Designing a minibinder for an Mth938-like domain

The target is an Mth938-like domain-containing protein from Alphaproteobacteria. Its site joins a loop running from D75 to I79, a strand from E96 to M98, and helical residues including K82, R85, N102, R105 and T106.

Target sequence: MSDDQLHLPGQYAIDSYGNGGFRFADMSHKGSLLILPAAMSNWPVKDGDELIETQFTKIIEQADSIDILVLGMGDKMYIPPKPIRQMCKQAGIVIEFMSTSNAVRTYNVLLDEQRRIAAALIAIE

Starting binder, 74 residues in three helices: IFEQNNREAIAYLERLAARGELTPEEFRELVSDQYRMAEIYQLVIESGDDDPALIAEFNRKAAKFGELVKKHSQ

This is the structural model for those sequences.
């Protein structure tokens, strides 16, 4: 059975990552993680070098509550495709792309600063 | 945010070199890659120059750095 039905109200600091998942709020989540202003949930995206616009729909739907999207792209980073960069820009969201390890640290810092953030984090081993 | 991560990447390379884990040639090349990535970031992200060749170069250099980190994290 899959754990891809994660829905945790709120935003919590990420305590650790690896082994294809993340730990937060005394829980473990296997798979990529989507963090929105209202909840943390599964992100059904496995690979940061083939991103497509439909994977960002939930983020854009909440754009009025988001200033910054922290994009963790796995072990390495890629410049996101232009359509995704334009989609975020048009919604007023600053996209910050980086490796997942840097993204976890960045998200935790921004969360502690009470910034208006979303995060999309591709799981790494 | 990118500039901070780029500086941290260079500092990491300096630590590897200080531990003797990189040859001088490897260190210079990898640092040069980081400076080039910063230049491409400026052109593509800040100036809107979406040249596919620049993007491919950035992505290749970023992938190379990611593999280096993975290799040395033992």
């Amino acid at each position: 059975m899959s754990d891809d039905q994660l829905h945790l109200p709120g935003q919590y600091a990420i305590d650790s990552y690896g082994n294809g998942g993340f730990r937060f709020a005394d829980m473990s989540h296997k798979g990529s993680l989507l963090i929105l202003p209202a909840a943390m949930s599964n992100w059904p995206v496995k690979d940061g070098d083939e991103l497509i616009e439909t994977q960002f729909t939930k983020i854009i739907e909440q754009a009025d509550s988001i200033d910054i999207l922290v994009l963790g792209m796995g072990d390495k980073m890629y410049i996101p495709p232009k359509p995704i960069r334009q989609m975020c820009k048009q919604a007023g969201i600053v996209i910050e792309f980086m490796s997942t390890s840097n993204a976890v640290r960045t998200y935790n810092v921004l969360l502690d600063e009470q910034r208006r953030i979303a995060a999309a984090l591709i799981a790494i081993e | 945010i990118f500039e901070q991560n780029n500086r941290e990447a260079i500092a990491y390379l300096e630590r590897l070199a200080a531990r003797g884990e990189l040859t001088p040639e490897e260190f210079r090349e990898l640092v040069s890659d980081q400076y080039r990535m910063a230049e491409i970031y400026q052109l593509v992200i800040e100036s809107g120059d979406d040249d596919p060749a620049l993007i491919a170069e950035f992505n290749r250099k970023a992938a190379k750095f990611g593999e280096l980190v993975k290799k040395h994290s033992q």

All structures and binding effects here are computed, and none is measured in an experiment. Each mutant is made from the running best and compared with it. Substitutions are always in the binder.

1. What happens with E to M at position 8 and I to F at position 45? The modelled interaction gets much weaker, and the mutant has no reliable placement on the target. In the starting design, E8 in the first helix forms a salt bridge with the target's R105, while I45 in the second rests against its F97. Methionine cannot pair charges, and phenylalanine may be too bulky, but either could be responsible.

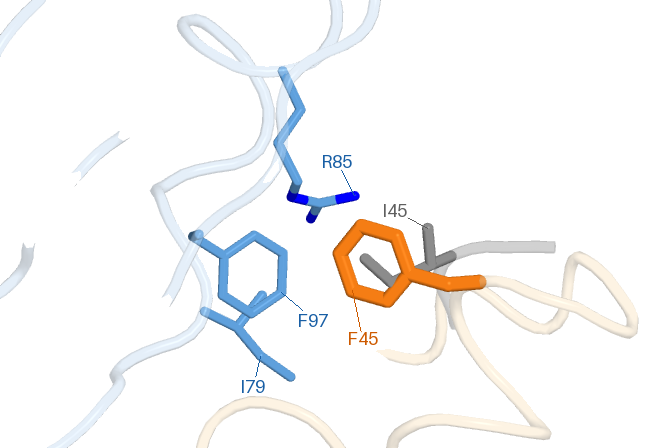
I to F at position 45 near the target's I79, R85 and F97, with the old side chain gray, the new one orange and target residues blue. These views use one predicted model apiece and draw its polar contacts as dashes; only those that persist from model to model count as bonds in the text.

2. How about I to R at position 1 with V to R at position 44? The result is a far weaker modelled interaction and an uncertain pose. The binder's terminal I1 normally lies against the target's E96, M98 and T106, and its V44 against I79. Long, charged arginines are probably poor replacements in such largely nonpolar contacts.

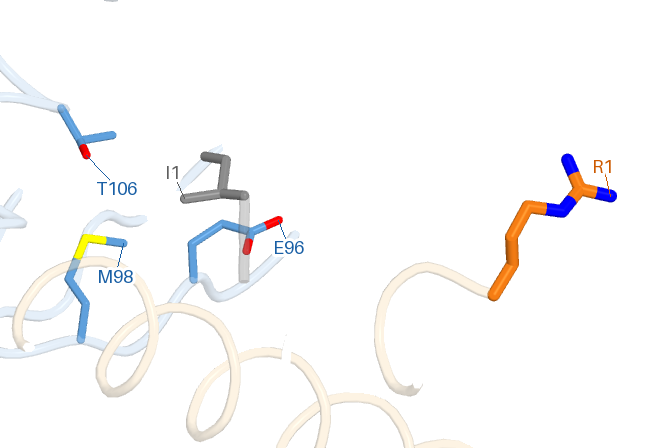
I to R at position 1, overlaid on the earlier pose, with the target's E96, M98 and T106.

3. What do N to L at position 5 and E to D at position 67 do? They make the modelled interaction stronger, and this mutant becomes the running best. Leucine keeps the asparagine's contact with the target's N102 and adds its hydrophobic M98. In the third helix, E67 only grazes the target's K76, whereas the shorter D67 forms a salt bridge with it. Either gain could matter.

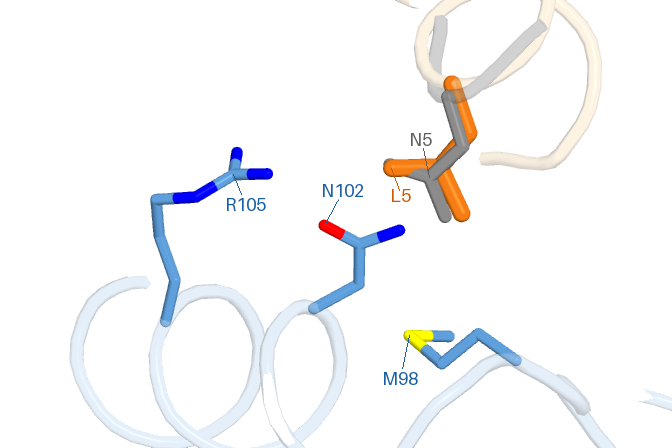
N to L at position 5, beside the target's M98, N102 and R105.

4. Next, what of E to F at position 3 and A to G at position 62? The modelled interaction weakens sharply, and the binder adopts a different pose. Neither residue at position 3 touches the target consistently, and glycine gives up only alanine's faint contact with the target's M77. These small differences do not explain so large an effect.

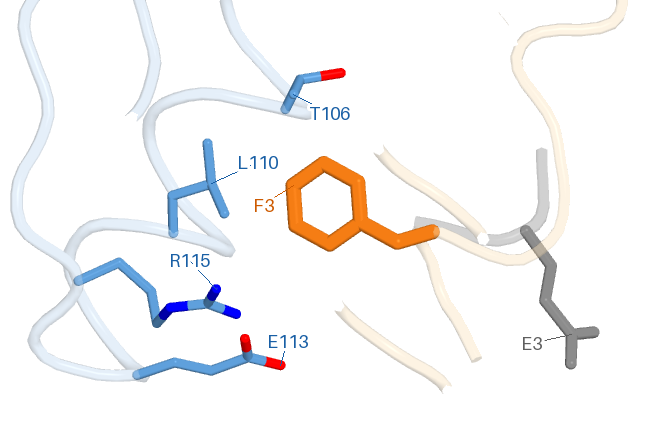
E to F at position 3, with the old binder overlaid on the new pose near the target's T106, L110, E113 and R115.

5. Where do F to L at position 58 and N to G at position 59 lead? To a much weaker modelled interaction, with no dependable pose. In the running best, F58 in the third helix sits among the target's M77, I79 and F97, while N59 touches Y78 and hydrogen-bonds to the backbone of I79. Leucine presumably fills less of that hydrophobic patch, and glycine has no side chain to offer.

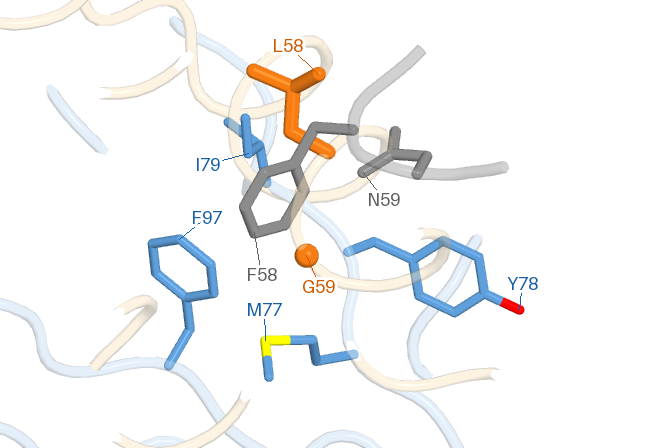
F to L at position 58 and N to G at position 59, overlaid on the earlier pose, with the target's M77, Y78, I79 and F97.

6. What follows from I to V at position 1 and D to R at position 50? Again the modelled interaction is far weaker and the placement unresolved. Valine trims a side chain that meets the target's E96 and T106. The likelier cause is the charge reversal: D50, in a binder loop, forms salt bridges with the target's K82 and R85, which should repel arginine.

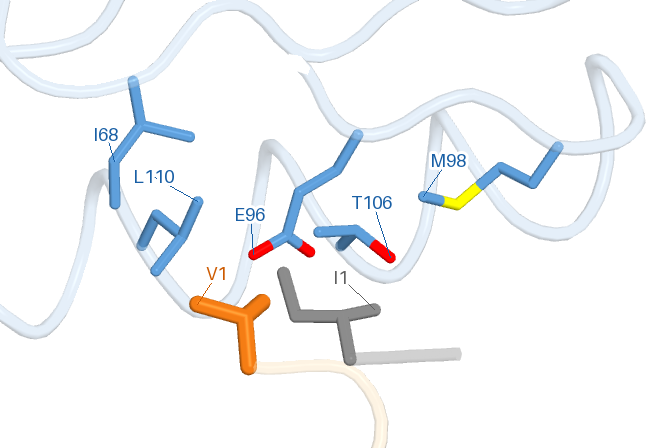
I to V at position 1, among the target's I68, E96, M98, T106 and L110.

7. Suppose we combine V to L at position 44, A to M at position 63 and D to E at position 67? The modelled interaction loses a great deal of strength, and no trustworthy pose emerges. V44 touches the target's I79 and A63 its K76, so larger side chains may crowd both spots. Restoring E67 also risks the salt bridge to K76.

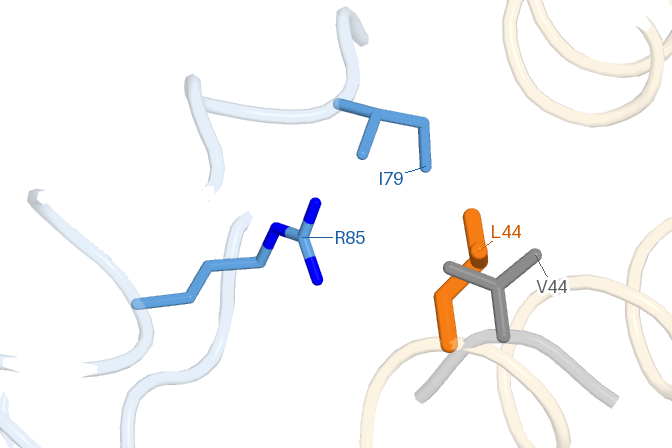
V to L at position 44, near the target's I79 and R85.

8. What about I to T at position 1, A to V at position 63 and D to P at position 67? This gives a much weaker modelled interaction, without a settled pose. Threonine puts a polar group into the contact with the target's E96 and T106, and valine adds bulk beside its K76. Proline removes the charge that pairs with K76 and may also distort the third helix.

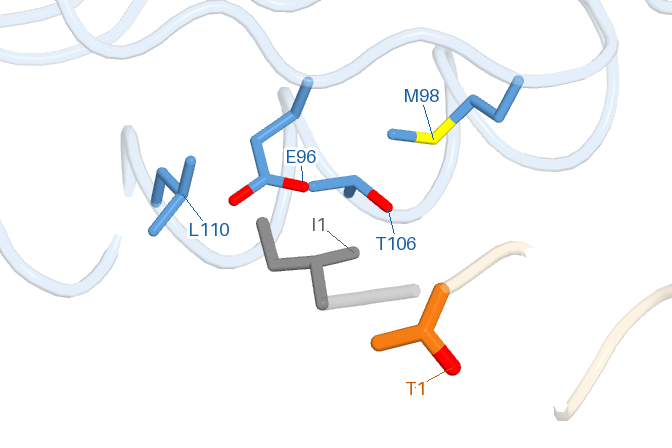
I to T at position 1, with the target's E96, M98, T106 and L110.

9. How does the binder take L to Q at position 5, E to L at position 8 and N to D at position 59? The modelled interaction gets weaker. Q5 still touches the target's M98 and now hydrogen-bonds to N102, and D59 retains asparagine's contacts with Y78 and the I79 backbone. L8, however, loses the salt bridge to the target's R105 and gains nothing, making it the leading suspect.

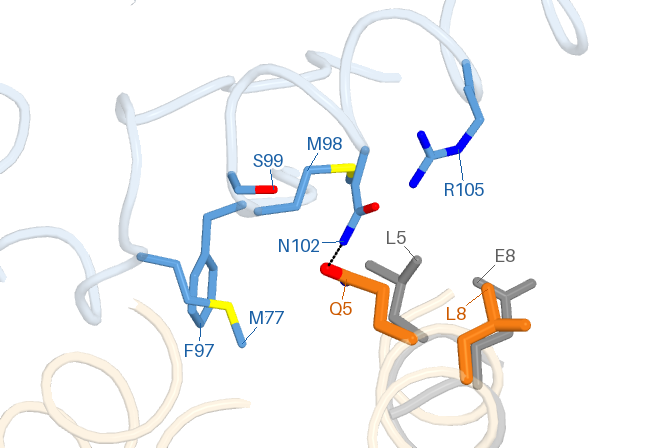
L to Q at position 5 and E to L at position 8, near the target's M77, F97, M98, S99, N102 and R105.

10. And F to L at position 2 with F to N at position 58? A large drop in the modelled interaction follows, leaving the pose in doubt. Both phenylalanines lie against the target's M77, and F58 also reaches I79 and F97. Smaller replacements, especially polar asparagine, probably leave this hydrophobic surface poorly covered.

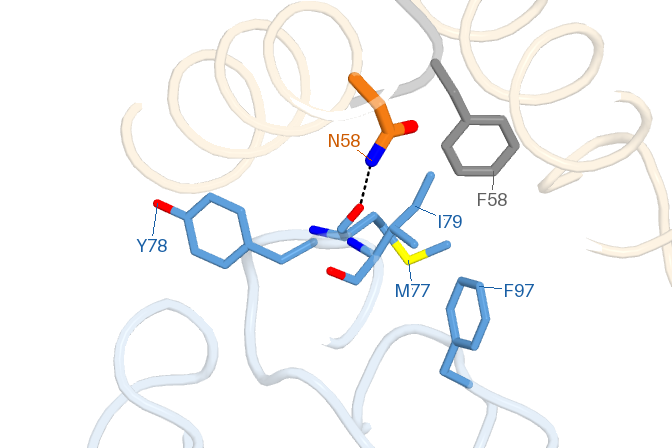
F to N at position 58, facing the target's M77, Y78, I79 and F97.

11. What comes of I to T at position 45 and K to A at position 70? The modelled interaction is much weaker, and the binder cannot be placed with confidence. Threonine offers the target's F97 less nonpolar surface than isoleucine does, while alanine cannot make K70's salt bridge to the target's D75. The two effects cannot be separated.

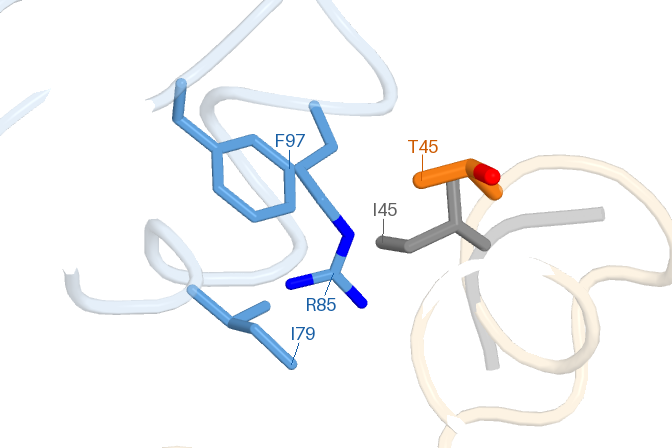
I to T at position 45, near the target's I79, R85 and F97.

12. Now what of I to V at position 40, I to F at position 45 and D to Q at position 50? Together they greatly weaken the modelled interaction, and no clear pose remains. The binder's I40 only brushes the target's I79, so trimming it seems the mildest change. Phenylalanine may again crowd the target's F97, and neutral glutamine forfeits the salt bridges to K82 and R85.

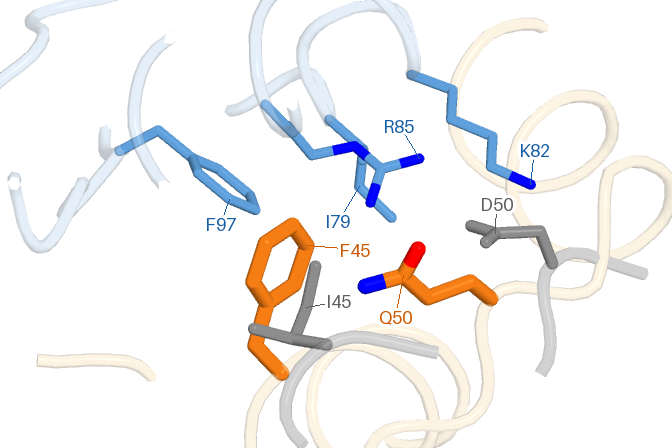
I to F at position 45 and D to Q at position 50, with the target's I79, K82, R85 and F97.

13. What is the effect of L to I at position 43 and A to G at position 62? The modelled interaction gets stronger, giving a new running best. Position 43 stays off the target, G62 lightly touches its K76 as well as M77, and the binder's I1 loses contact with T106. This hardly explains the gain, but it shows that glycine at 62, also present in mutant 4, can be accommodated.

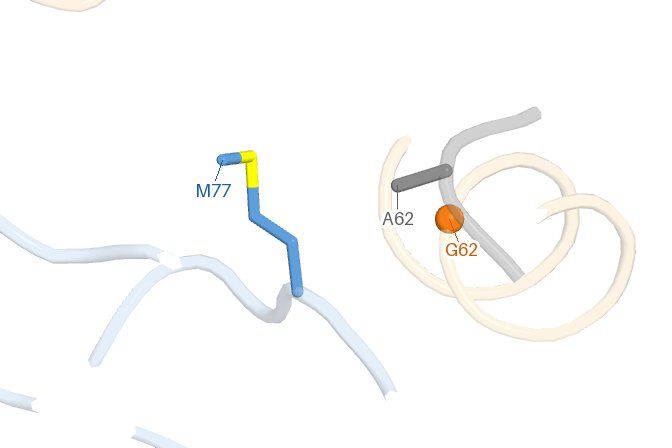
A to G at position 62, beside the target's M77.

14. What do we get from F to H at position 27, A to K at position 38 and K to A at position 64? A stronger modelled interaction, and these substitutions are carried forward. None of these helical positions makes lasting contact with the target, before or after. Elsewhere, the binder's K70 now nestles against the target's D75 while keeping its salt bridge, so the benefit may be indirect.

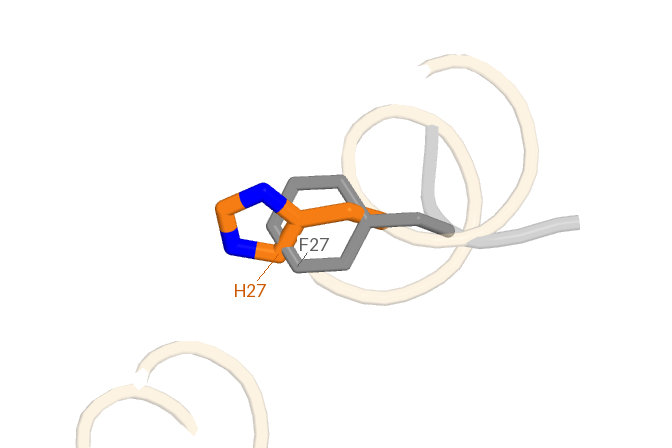
F to H at position 27, with no target residue close enough to draw.

15. How do I to W at position 55, N to L at position 59 and K to H at position 70 fare? The modelled interaction becomes far weaker, with no convincing pose. Tryptophan may be too large where I55 meets the target's I79, and leucine's side chain cannot hydrogen-bond to that residue's backbone. Histidine, shorter than lysine and mostly neutral, is an unlikely partner for the target's D75.

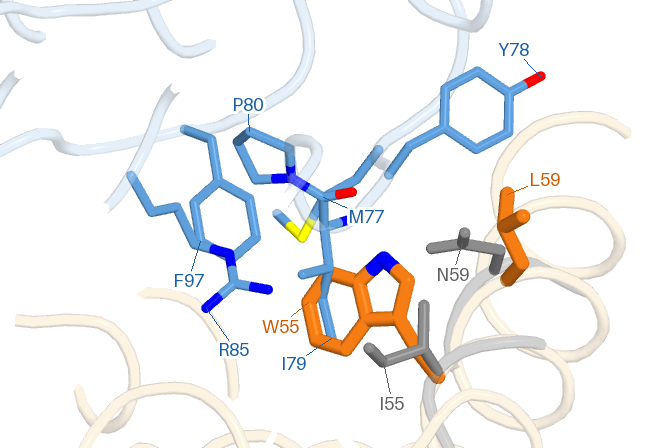
N to L at position 59 and I to W at position 55, overlaid on the earlier pose, with the target's M77, Y78, I79, P80, R85 and F97.

16. What if we make I to K at position 1, E to R at position 8 and D to A at position 50? The modelled interaction falls off steeply, and the pose is unreliable. Lysine replaces the isoleucine lying against the target's E96, and the binder loses the acids that pair with R105, K82 and R85. With arginine also facing R105, charge mismatch is a plausible cause.

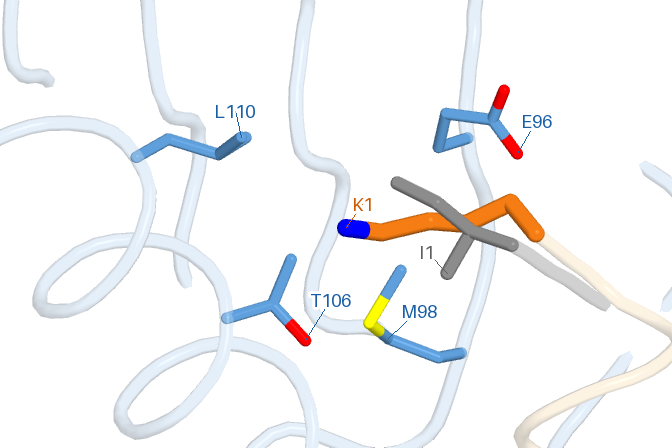
I to K at position 1, overlaid on the earlier pose, with the target's E96, M98, T106 and L110.

17. What about L to N at position 5, Y to K at position 35 and D to N at position 49? The modelled interaction is essentially unchanged, and the running best stays. N5 keeps the target's N102 but loses M98, while positions 35 and 49 remain off the interface. The M98 contact therefore looks dispensable here, unless the other substitutions compensate.

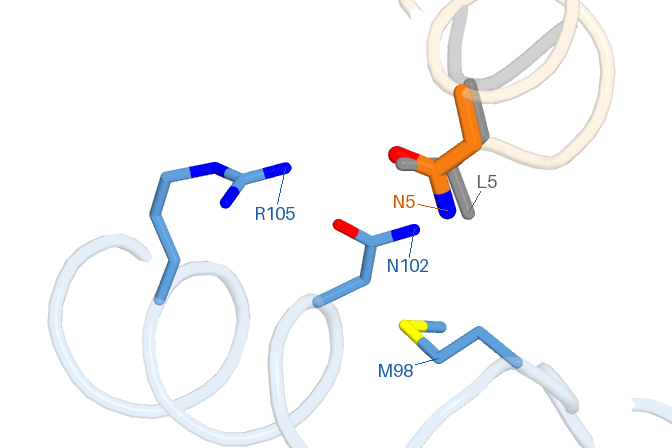
L to N at position 5, near the target's M98, N102 and R105.

18. What happens with E to F at position 3, E to H at position 21 and Q to K at position 42? The modelled interaction gets stronger, and this mutant takes over as the running best. None of these positions holds a target contact in either design, so contacts do not explain the gain. F3, like G62, is evidently acceptable in this setting despite mutant 4.

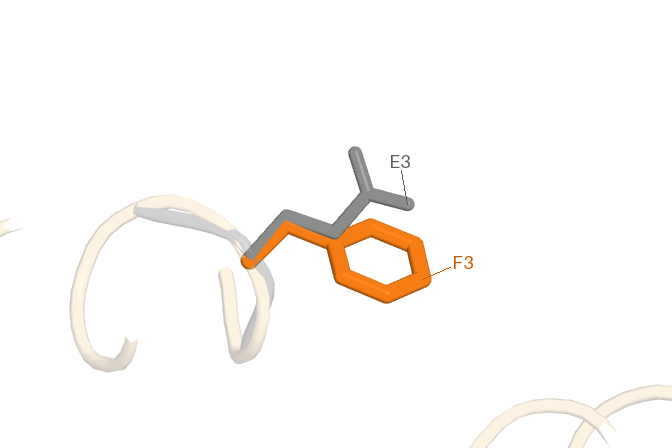
E to F at position 3, with no target residue near enough to show.

The overall best is mutant 18, which carries the substitutions of mutants 3, 13 and 14 along with its own. Its modelled interaction is far stronger than the starting design's, and its interface is confidently predicted.

Final binder: IFFQLNREAIAYLERLAARGHLTPEEHRELVSDQYRMKEIYKIVIESGDDDPALIAEFNRKGAAFGDLVKKHSQ

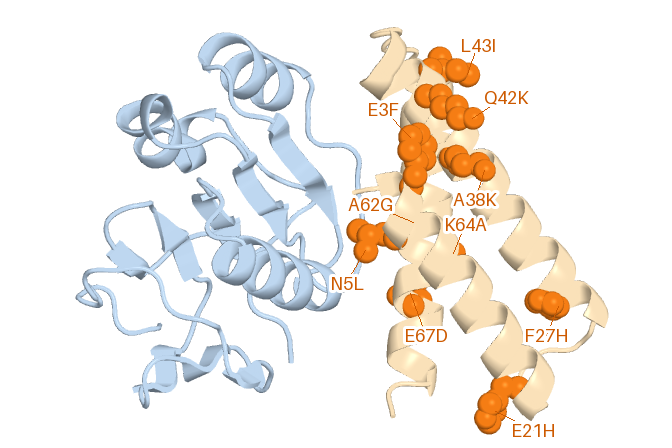
The final complex, with the target pale blue, the binder pale orange and side chains that differ from the start as orange spheres.

So what does this target want? Every mutant combines substitutions, so individual roles are inferred. The predictions favor a closely fitted hydrophobic center: the binder's aromatic F2, Y41 and F58, with branched V44, I45 and I55, covering the target's M77, I79 and F97. Nearby, they favor isoleucine at 1, small residues at 62 and 63, and a side chain at 59 that can hydrogen-bond to the I79 backbone. Position 5 appears more forgiving.

Around that center, they favor complementary charges: binder E8 for the target's R105, D50 for K82 and R85, D67 for K76, and K70 for D75. They disfavor removing or reversing those charges, shrinking F58, and adding bulk or polarity to the branched hydrophobic contacts. Positions away from the interface are worth exploring, since the later predicted gains come mostly with substitutions there.